The target is an acyl carrier protein from the TACK group.

Target sequence: MSSVEEKVKKIIADVFNVKPEDLKDETSFVADLRAKSADVVELIALLEEEFKIEIPLSEALKNRTVGDACRYIERKISGG

Starting nanobody, numbered sequentially along its chain: EVQLVESGGGLVQAGGSLRLSCVASGITLSKYILAWYRQPPGNERDWVATIFNKRTYYADSVKGRFTVSRDNAKNTLYLQMNSLEPEDTATYYCWDRRNKIWGQGTLVTVSS

Structure prediction before any mutation:
Amino acid sequence: MSSVEEKVKKIIADVFNVKPEDLKDETSFVADLRAKSADVVELIALLEEEFKIEIPLSEALKNRTVGDACRYIERKISGG
Amino acid sequence: EVQLVESGGGLVQAGGSLRLSCVASGITLSKYILAWYRQPPGNERDWVATIFNKRTYYADSVKGRFTVSRDNAKNTLYLQMNSLEPEDTATYYCWDRRNKIWGQGTLVTVSS
Repeated sequence: MSSVEEKVKKIIADVFNVKPEDLKDETSFVADLRAKSADVVELIALLEEEFKIEIPLSEALKNRTVGDACRYIERKISGG
Repeated sequence: EVQLVESGGGLVQAGGSLRLSCVASGITLSKYILAWYRQPPGNERDWVATIFNKRTYYADSVKGRFTVSRDNAKNTLYLQMNSLEPEDTATYYCWDRRNKIWGQGTLVTVSS
């Protein structure tokens, strides 16, 4: 597990009140974590602060799984 | 003691306006993620608005009518509520995500 992936999973786990080790790449925000609009907004805010990046809501909504989110963050910090 | 205290609630006619305040004591109010939630009578707490740095987000039901803001000098989070409807009747709570604390709530009743 990369350092980025570890940090992303810890933040997701905190927002959704689960253990980071229970999050898998295929874990769905909507179907598995029951994400609501408030959760997505909090997640965006925490990730932007942690990684010092901007995450437009429209881009965030394209990430259906935890694995998608990790890959998205890795791309953003690697060059945009 | 660390507390968030909401005020500004009351009885207002439909179409009216209220401004809610949330004042922190014992801590500096977090600037990372601050939010307003509301709990209609007999229902779950619903998200209303979030402010993070200079960005604001709103639930669809309040977009265009409510404005969240903060005043760091006064250690206060605000919710300006305009064009109030009876469906806005609820106890309103502020939430500081960083410190993971809720306020005590302030009741807003909107009569038709």

Whatever is said here about structures and binding comes from a computer's predictions, and none of it from measurement in a laboratory.

What happens when the binder has tryptophan in place of Phe52, in CDR2, and leucine in place of Arg97, in CDR3?

Prediction: The modelled interaction stays about the same. Phe52 rests on the target's Ala45, while the larger tryptophan also covers Val41 and Ile44 and hydrogen-bonds to Glu48. Leucine lies against the target's Glu42 but gives up arginine's salt bridges to it and to Asp14. A gain may be offsetting a loss, and the starting design remains the incumbent.

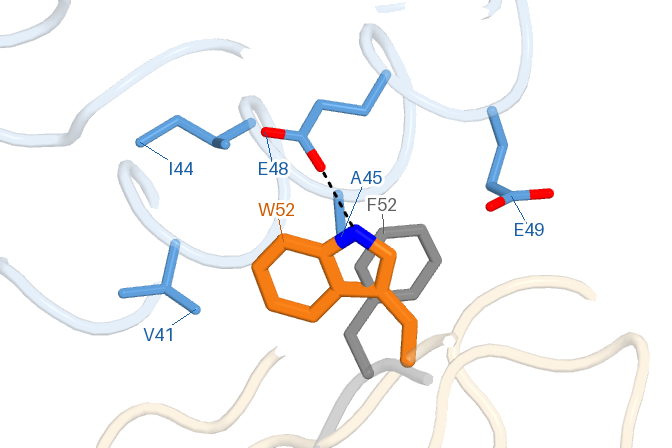
Tryptophan in place of Phe52, with the old side chain gray, the new one orange, and target residues Val41, Ile44, Ala45, Glu48 and Glu49 blue. The close-ups each come from a single predicted structure, whose polar contacts are dashed; some don't hold up in repeat predictions, and the text doesn't count them.

What does asparagine in place of Tyr32, in CDR1, do?

Prediction: The modelled interaction gets stronger. Tyrosine leans on the target's Glu49, whereas asparagine makes no lasting contact, and the binder's Arg98 now forms a salt bridge with that glutamate. Removing the ring may give the acid access to a charged partner. This design becomes the incumbent.

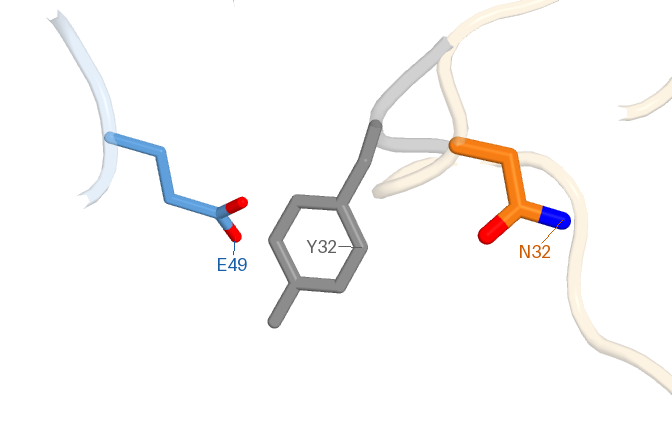
Asparagine in place of Tyr32, with the target's Glu49.

How does asparagine in place of Arg97 compare?

Prediction: It weakens the modelled interaction. The short, neutral amide hydrogen-bonds to the target's Glu42, but the salt bridges to Glu42 and Asp14 disappear, as does a hydrogen bond from the binder's Trp95 to Glu42. These losses may contribute, and Arg97 stays.

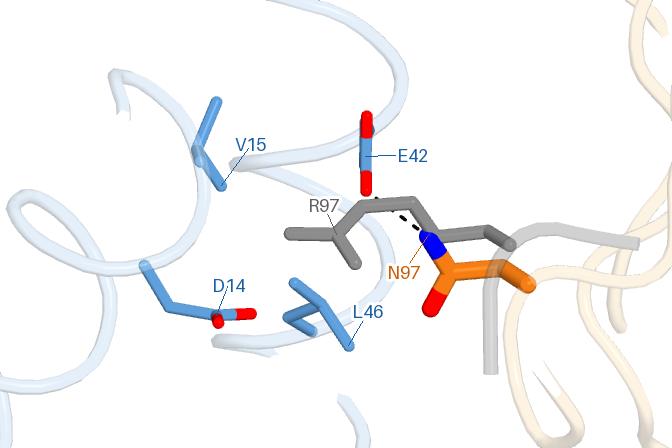
Asparagine in place of Arg97, with the target's Asp14, Val15, Glu42 and Leu46.

What about two mutations in CDR3, leucine in place of Arg97 and histidine in place of Arg98?

Prediction: The modelled interaction gets weaker. Leucine trades the salt bridges at position 97 for packing against the target's Glu42 and Leu46, and histidine offers Glu49 a hydrogen bond instead of a salt bridge. The loop has less positive charge facing an acidic surface, though neither mutation can be blamed alone. Both are dropped.

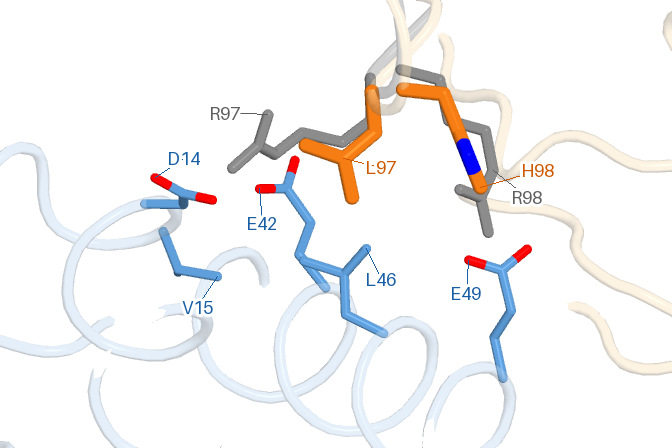
Leucine in place of Arg97 and histidine in place of Arg98, with the target's Asp14, Glu42, Leu46 and Glu49.

Where do valine in place of Ile33, in CDR1, and proline in place of Tyr57, in CDR2, lead?

Prediction: To a much weaker modelled interaction. In the incumbent, Ile33 covers the target's Ala45 and Leu46, and Tyr57 covers its Val41 and Leu57. The variant has no reliable binding position, so its contacts cannot be read. Both side chains shrink, and proline may also distort the backbone. Neither is kept.

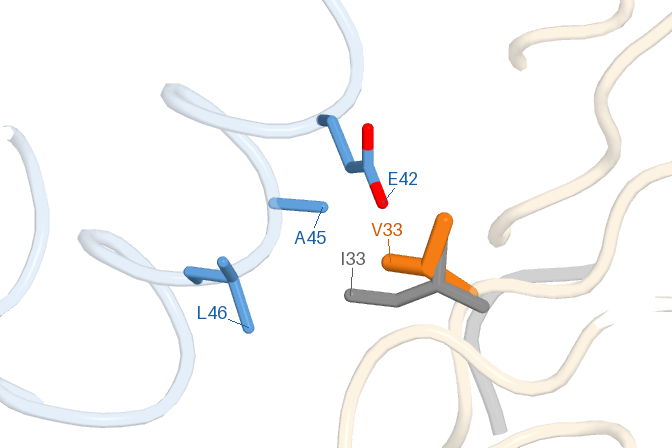
Valine in place of Ile33, with the target's Glu42, Ala45 and Leu46.

What follows from glycine in place of Arg55, in CDR2?

Prediction: The modelled interaction weakens. Arginine makes a salt bridge with the target's Glu48 and a hydrogen bond to the backbone of its Ile55. Glycine, with no side chain, supplies neither, which probably accounts for the decline. The incumbent stands.

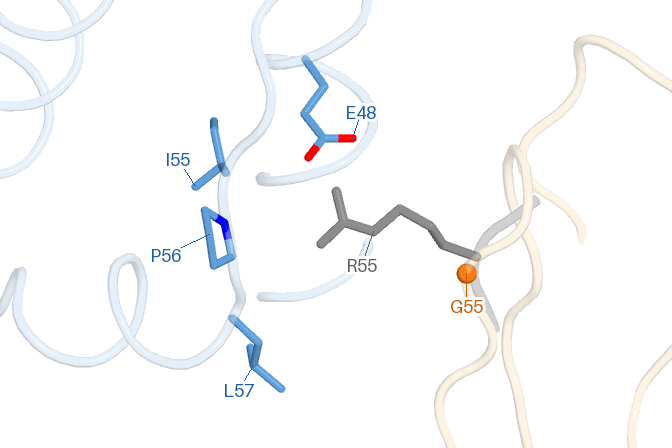
Glycine in place of Arg55, with the target's Glu48, Ile55, Pro56 and Leu57.

How does the complex respond to leucine in place of Thr50, also in CDR2?

Prediction: The modelled interaction gets much weaker. Both residues touch the target's Val41, but the surroundings shift. The binder's Phe52 gains contact with Glu49, while its Tyr57, Trp95 and Arg98 lose their links to the target's Leu57, Glu42 and Glu49, respectively. Leucine may be too bulky for this spot, and threonine stays.

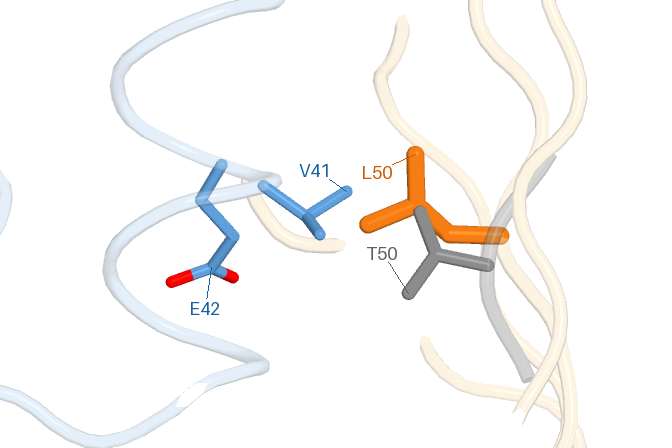
Leucine in place of Thr50, with the target's Val41 and Glu42.

What is the effect of alanine in place of Phe52?

Prediction: The modelled interaction is essentially unchanged. Alanine only grazes the target's Ala45, where the ring used to sit, and the binder's Tyr57 slips off the target's Leu57. The ring therefore seems dispensable in this design, but the step brings no gain and the incumbent remains.

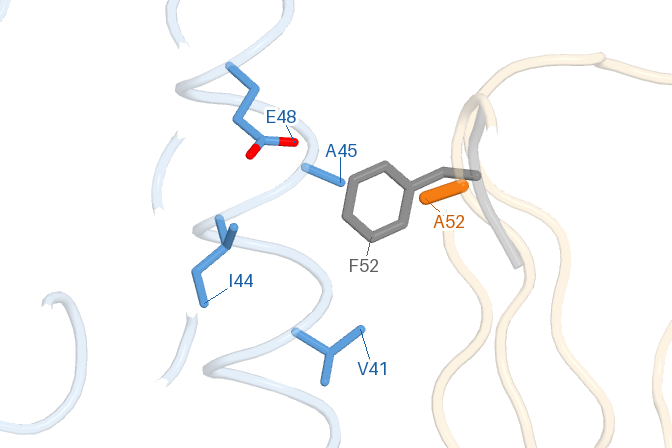
Alanine in place of Phe52, with the target's Val41, Ile44, Ala45 and Glu48.

And leucine in place of Phe52?

Prediction: This time the modelled interaction is far weaker. Leucine sits against the target's Ala45 just as phenylalanine does, so the contacts do not explain the result. Since the smaller alanine is tolerated, lost bulk cannot be the whole reason either. Phe52 is retained.

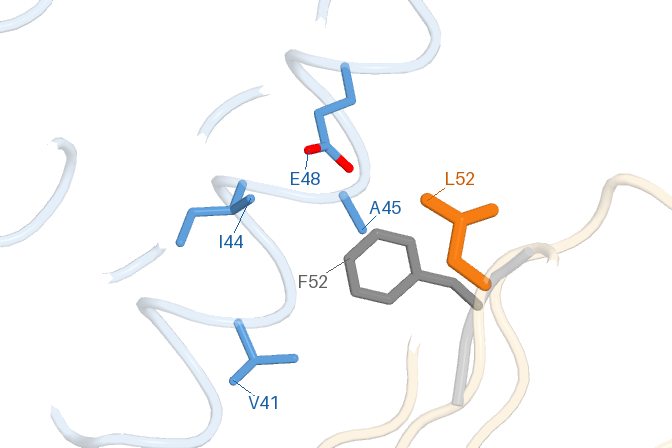
Leucine in place of Phe52, with the target's Val41, Ile44, Ala45 and Glu48.

What comes of serine in place of Tyr57?

Prediction: The modelled interaction weakens sharply. Serine still touches the target's Val41 but no longer reaches its Leu57. The binder's Phe52 picks up Glu49, and Trp95 loses its hydrogen bond to Glu42. A small polar side chain probably covers this hydrophobic patch poorly, and the mutation is discarded.

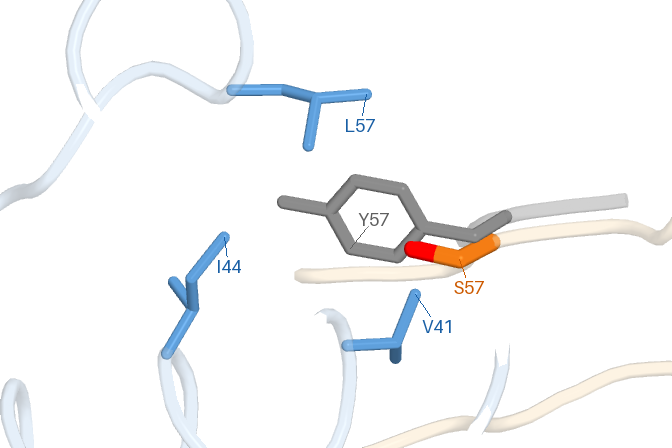
Serine in place of Tyr57, with the target's Val41, Ile44 and Leu57.

How does the design fare with proline in place of Arg97?

Prediction: The modelled interaction holds roughly level. Proline stays against the target's Glu42 without either salt bridge, and the binder's framework residue Trp47 leaves Ser37. However, new hydrogen bonds run from the binder's Asn53 to Glu48 and from its Lys100 to the backbone of Asp14. These may compensate, so a charge at position 97 is apparently not indispensable. The incumbent is unchanged.

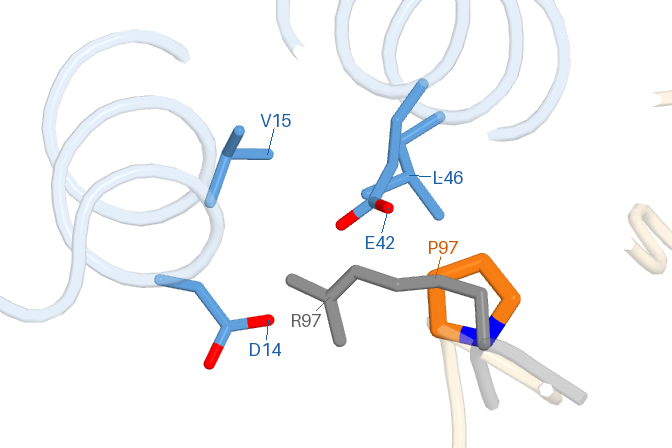
Proline in place of Arg97, with the target's Asp14, Val15, Glu42 and Leu46.

What does histidine in place of Arg55 bring?

Prediction: A weaker modelled interaction. Shorter and mostly uncharged, histidine hardly reaches the target's Glu48 and makes no bond to the backbone of its Ile55. Together with the glycine step, this suggests that the position needs length and positive charge. Arginine stays.

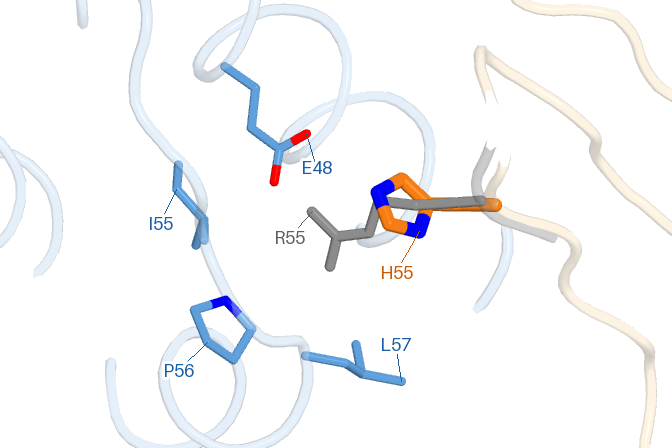
Histidine in place of Arg55, with the target's Glu48, Ile55, Pro56 and Leu57.

What if the binder carries serine in place of Ile33 and glycine in place of Arg97?

Prediction: The modelled interaction becomes much weaker. No dependable arrangement of the complex emerges. The mutations remove the side chains that cover the target's Ala45 and Leu46 and pair with its Asp14 and Glu42, but their separate costs are unknown. Neither goes forward.

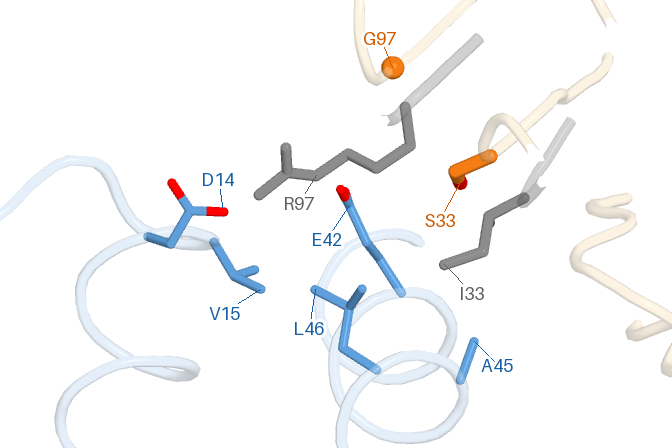
Glycine in place of Arg97 and serine in place of Ile33, with the target's Asp14, Glu42, Ala45 and Leu46.

What happens with lysine in place of Arg97?

Prediction: The modelled interaction gets far weaker. Lysine keeps the salt bridge to the target's Glu42, but meets Asp14 only through a backbone hydrogen bond. The binder's Ile33 and Phe52 gain contacts with Glu42 and Glu49, while its Tyr57, Trp95 and Arg98 lose their links to the target's Leu57, Glu42 and Glu49. Uncharged proline does better, so this wider rearrangement may matter more than charge. Arg97 remains.

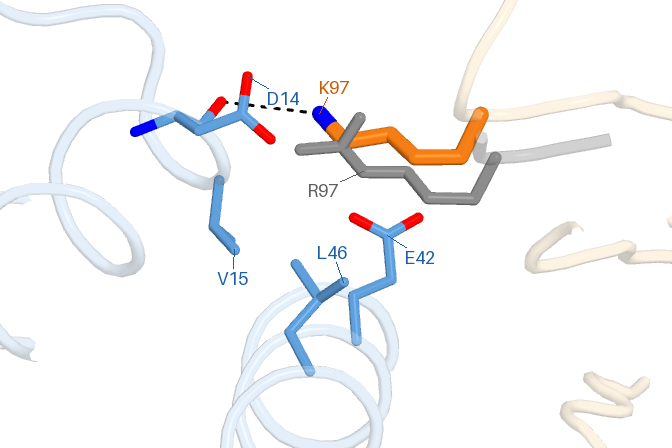
Lysine in place of Arg97, with the target's Asp14, Val15, Glu42 and Leu46.

What does valine in place of Ile33 do on its own?

Prediction: It makes the modelled interaction weaker. One carbon shorter, valine keeps the target's Ala45 but loses Leu46, probably leaving the helix less well covered. The decline is smaller than when proline at position 57 accompanies it, implying that proline adds a cost of its own. The incumbent keeps Ile33.

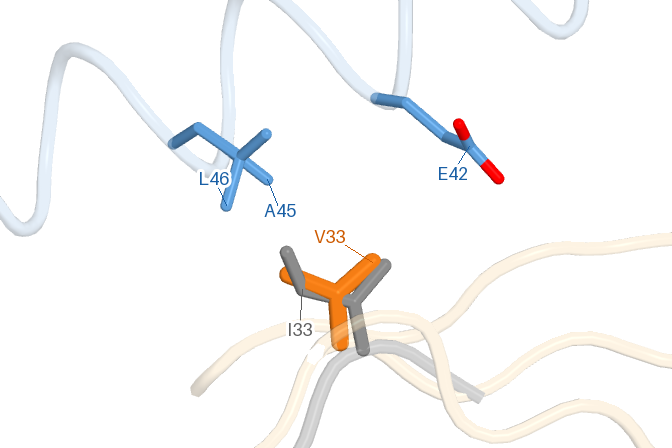
Valine in place of Ile33, with the target's Glu42, Ala45 and Leu46.

How about histidine in place of Tyr57 together with arginine in place of Lys100, in CDR3?

Prediction: The modelled interaction is much weaker. Histidine preserves the contacts with the target's Val41 and Leu57, and arginine preserves the salt bridge to Asp14. Elsewhere, the binder's Trp95 and Arg98 lose their bonds to Glu42 and Glu49. The contacts at the mutated positions do not explain the drop or assign it to either mutation. Both are set aside.

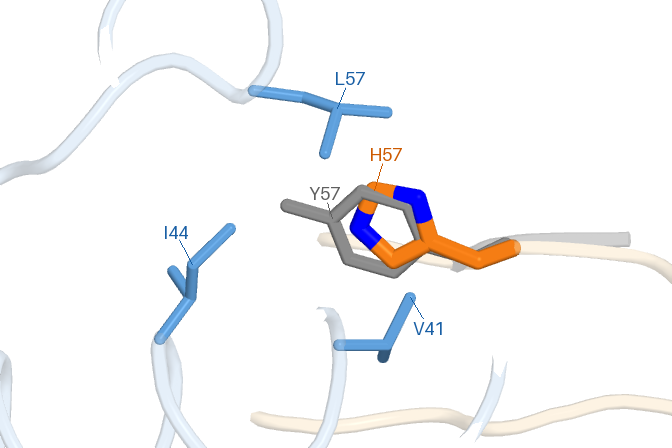
Histidine in place of Tyr57, with the target's Val41, Ile44 and Leu57.

What results from tryptophan in place of Tyr57?

Prediction: The modelled interaction strengthens. The larger ring keeps the target's Val41 and exchanges its Leu57 for Ala45, and the binder's Phe52 gains Glu49. Broad hydrophobic cover of the helix probably helps. The bonds from Trp95 to Glu42 and from Arg98 to Glu49 vanish here too, so their loss alone cannot explain the earlier declines. This design, carrying Asn32 and Trp57, is the new incumbent.

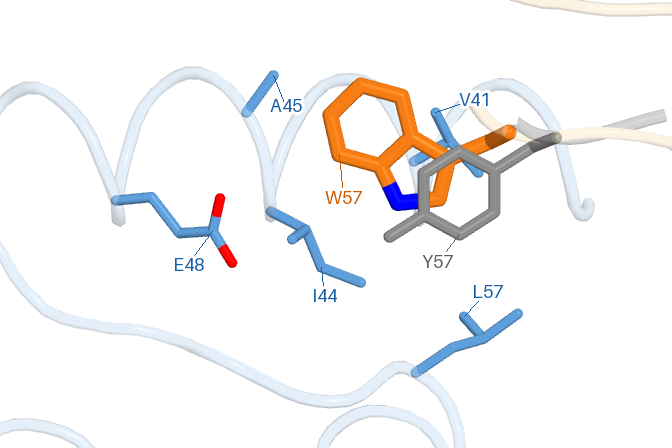
Tryptophan in place of Tyr57, with the target's Val41, Ile44, Ala45, Glu48 and Leu57.

On this incumbent, what does phenylalanine in place of Arg97 do?

Prediction: The modelled interaction gets weaker. The ring settles against the target's Val15, Glu42 and Leu46, but cannot reproduce arginine's salt bridges to Asp14 and Glu42 or its hydrogen bond to the Asp14 backbone. The added packing apparently does not make up the difference, and arginine stays.

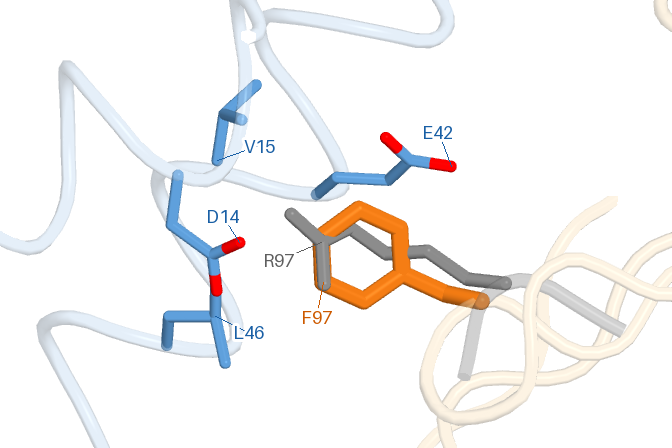
Phenylalanine in place of Arg97, with the target's Asp14, Val15, Glu42 and Leu46.

What follows from tyrosine in place of Ile33 along with arginine in place of Lys100?

Prediction: The modelled interaction gets stronger. Tyrosine lies across the target's Glu42 and Ala45, where isoleucine covers Ala45 and Leu46. Lys100 hydrogen-bonds to the target's Asn17 in the incumbent, whereas arginine forms a salt bridge with Asp14. Either the broader ring or the charge pairing could help, and the step does not separate them. Both mutations are kept.

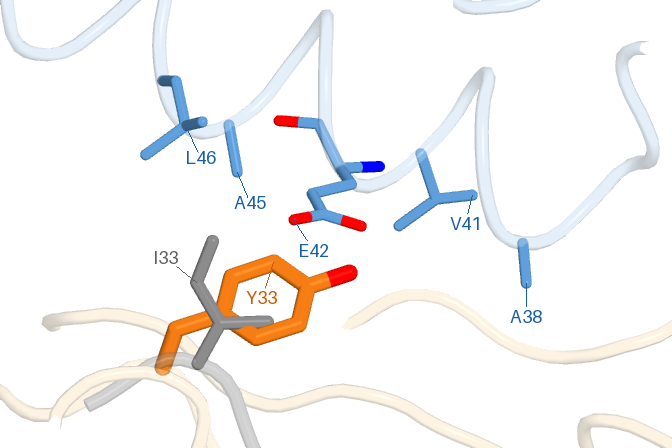
Tyrosine in place of Ile33, with the target's Ala38, Val41, Glu42, Ala45 and Leu46.

That design is the best overall, carrying Asn32, Tyr33, Trp57 and Arg100. Its modelled interaction is much stronger than that of the starting nanobody, and its interface is predicted with confidence.

Final sequence: EVQLVESGGGLVQAGGSLRLSCVASGITLSKNYLAWYRQPPGNERDWVATIFNKRTWYADSVKGRFTVSRDNAKNTLYLQMNSLEPEDTATYYCWDRRNRIWGQGTLVTVSS

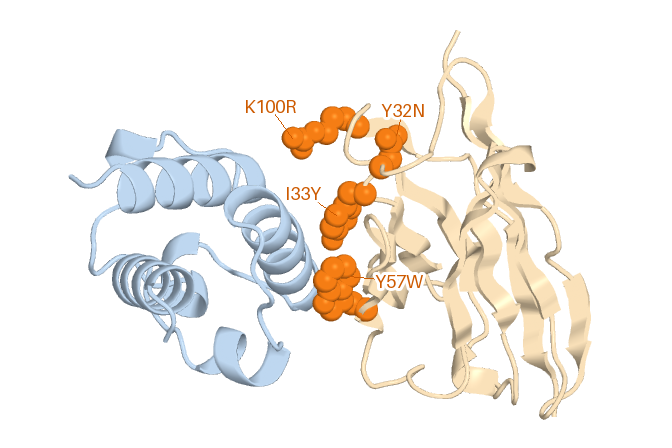
The whole final complex, with the target pale blue, the binder pale orange and the side chains that differ from the start as orange spheres.

What does this target want from a binder? The predictions favor hydrophobic cover over its helical Val41 and Ala45, with arginines reaching the surrounding acids. On the binder, that means tryptophan at 57 and a sizeable side chain at 33, here tyrosine, which is tested only alongside Arg100. Trp47 lies over the target's Ser37, Ala38 and Val41, and the compact Thr50 also meets Val41. Arg55 pairs with the target's Glu48, Arg97 with Asp14 and Glu42, and Arg100 with Asp14. Near the target's Glu49, asparagine is preferred to tyrosine at binder position 32, and Phe52 and Asn53 make the contacts.

The predictions argue against shrinking the binder's residues 33 or 57, shortening Arg55, or putting leucine at 50 or 52, although alanine at 52 is tolerated. At 97, proline roughly matches arginine, but asparagine, phenylalanine and especially lysine fall short, so the favored choice depends on the particular side chain as well as its charge.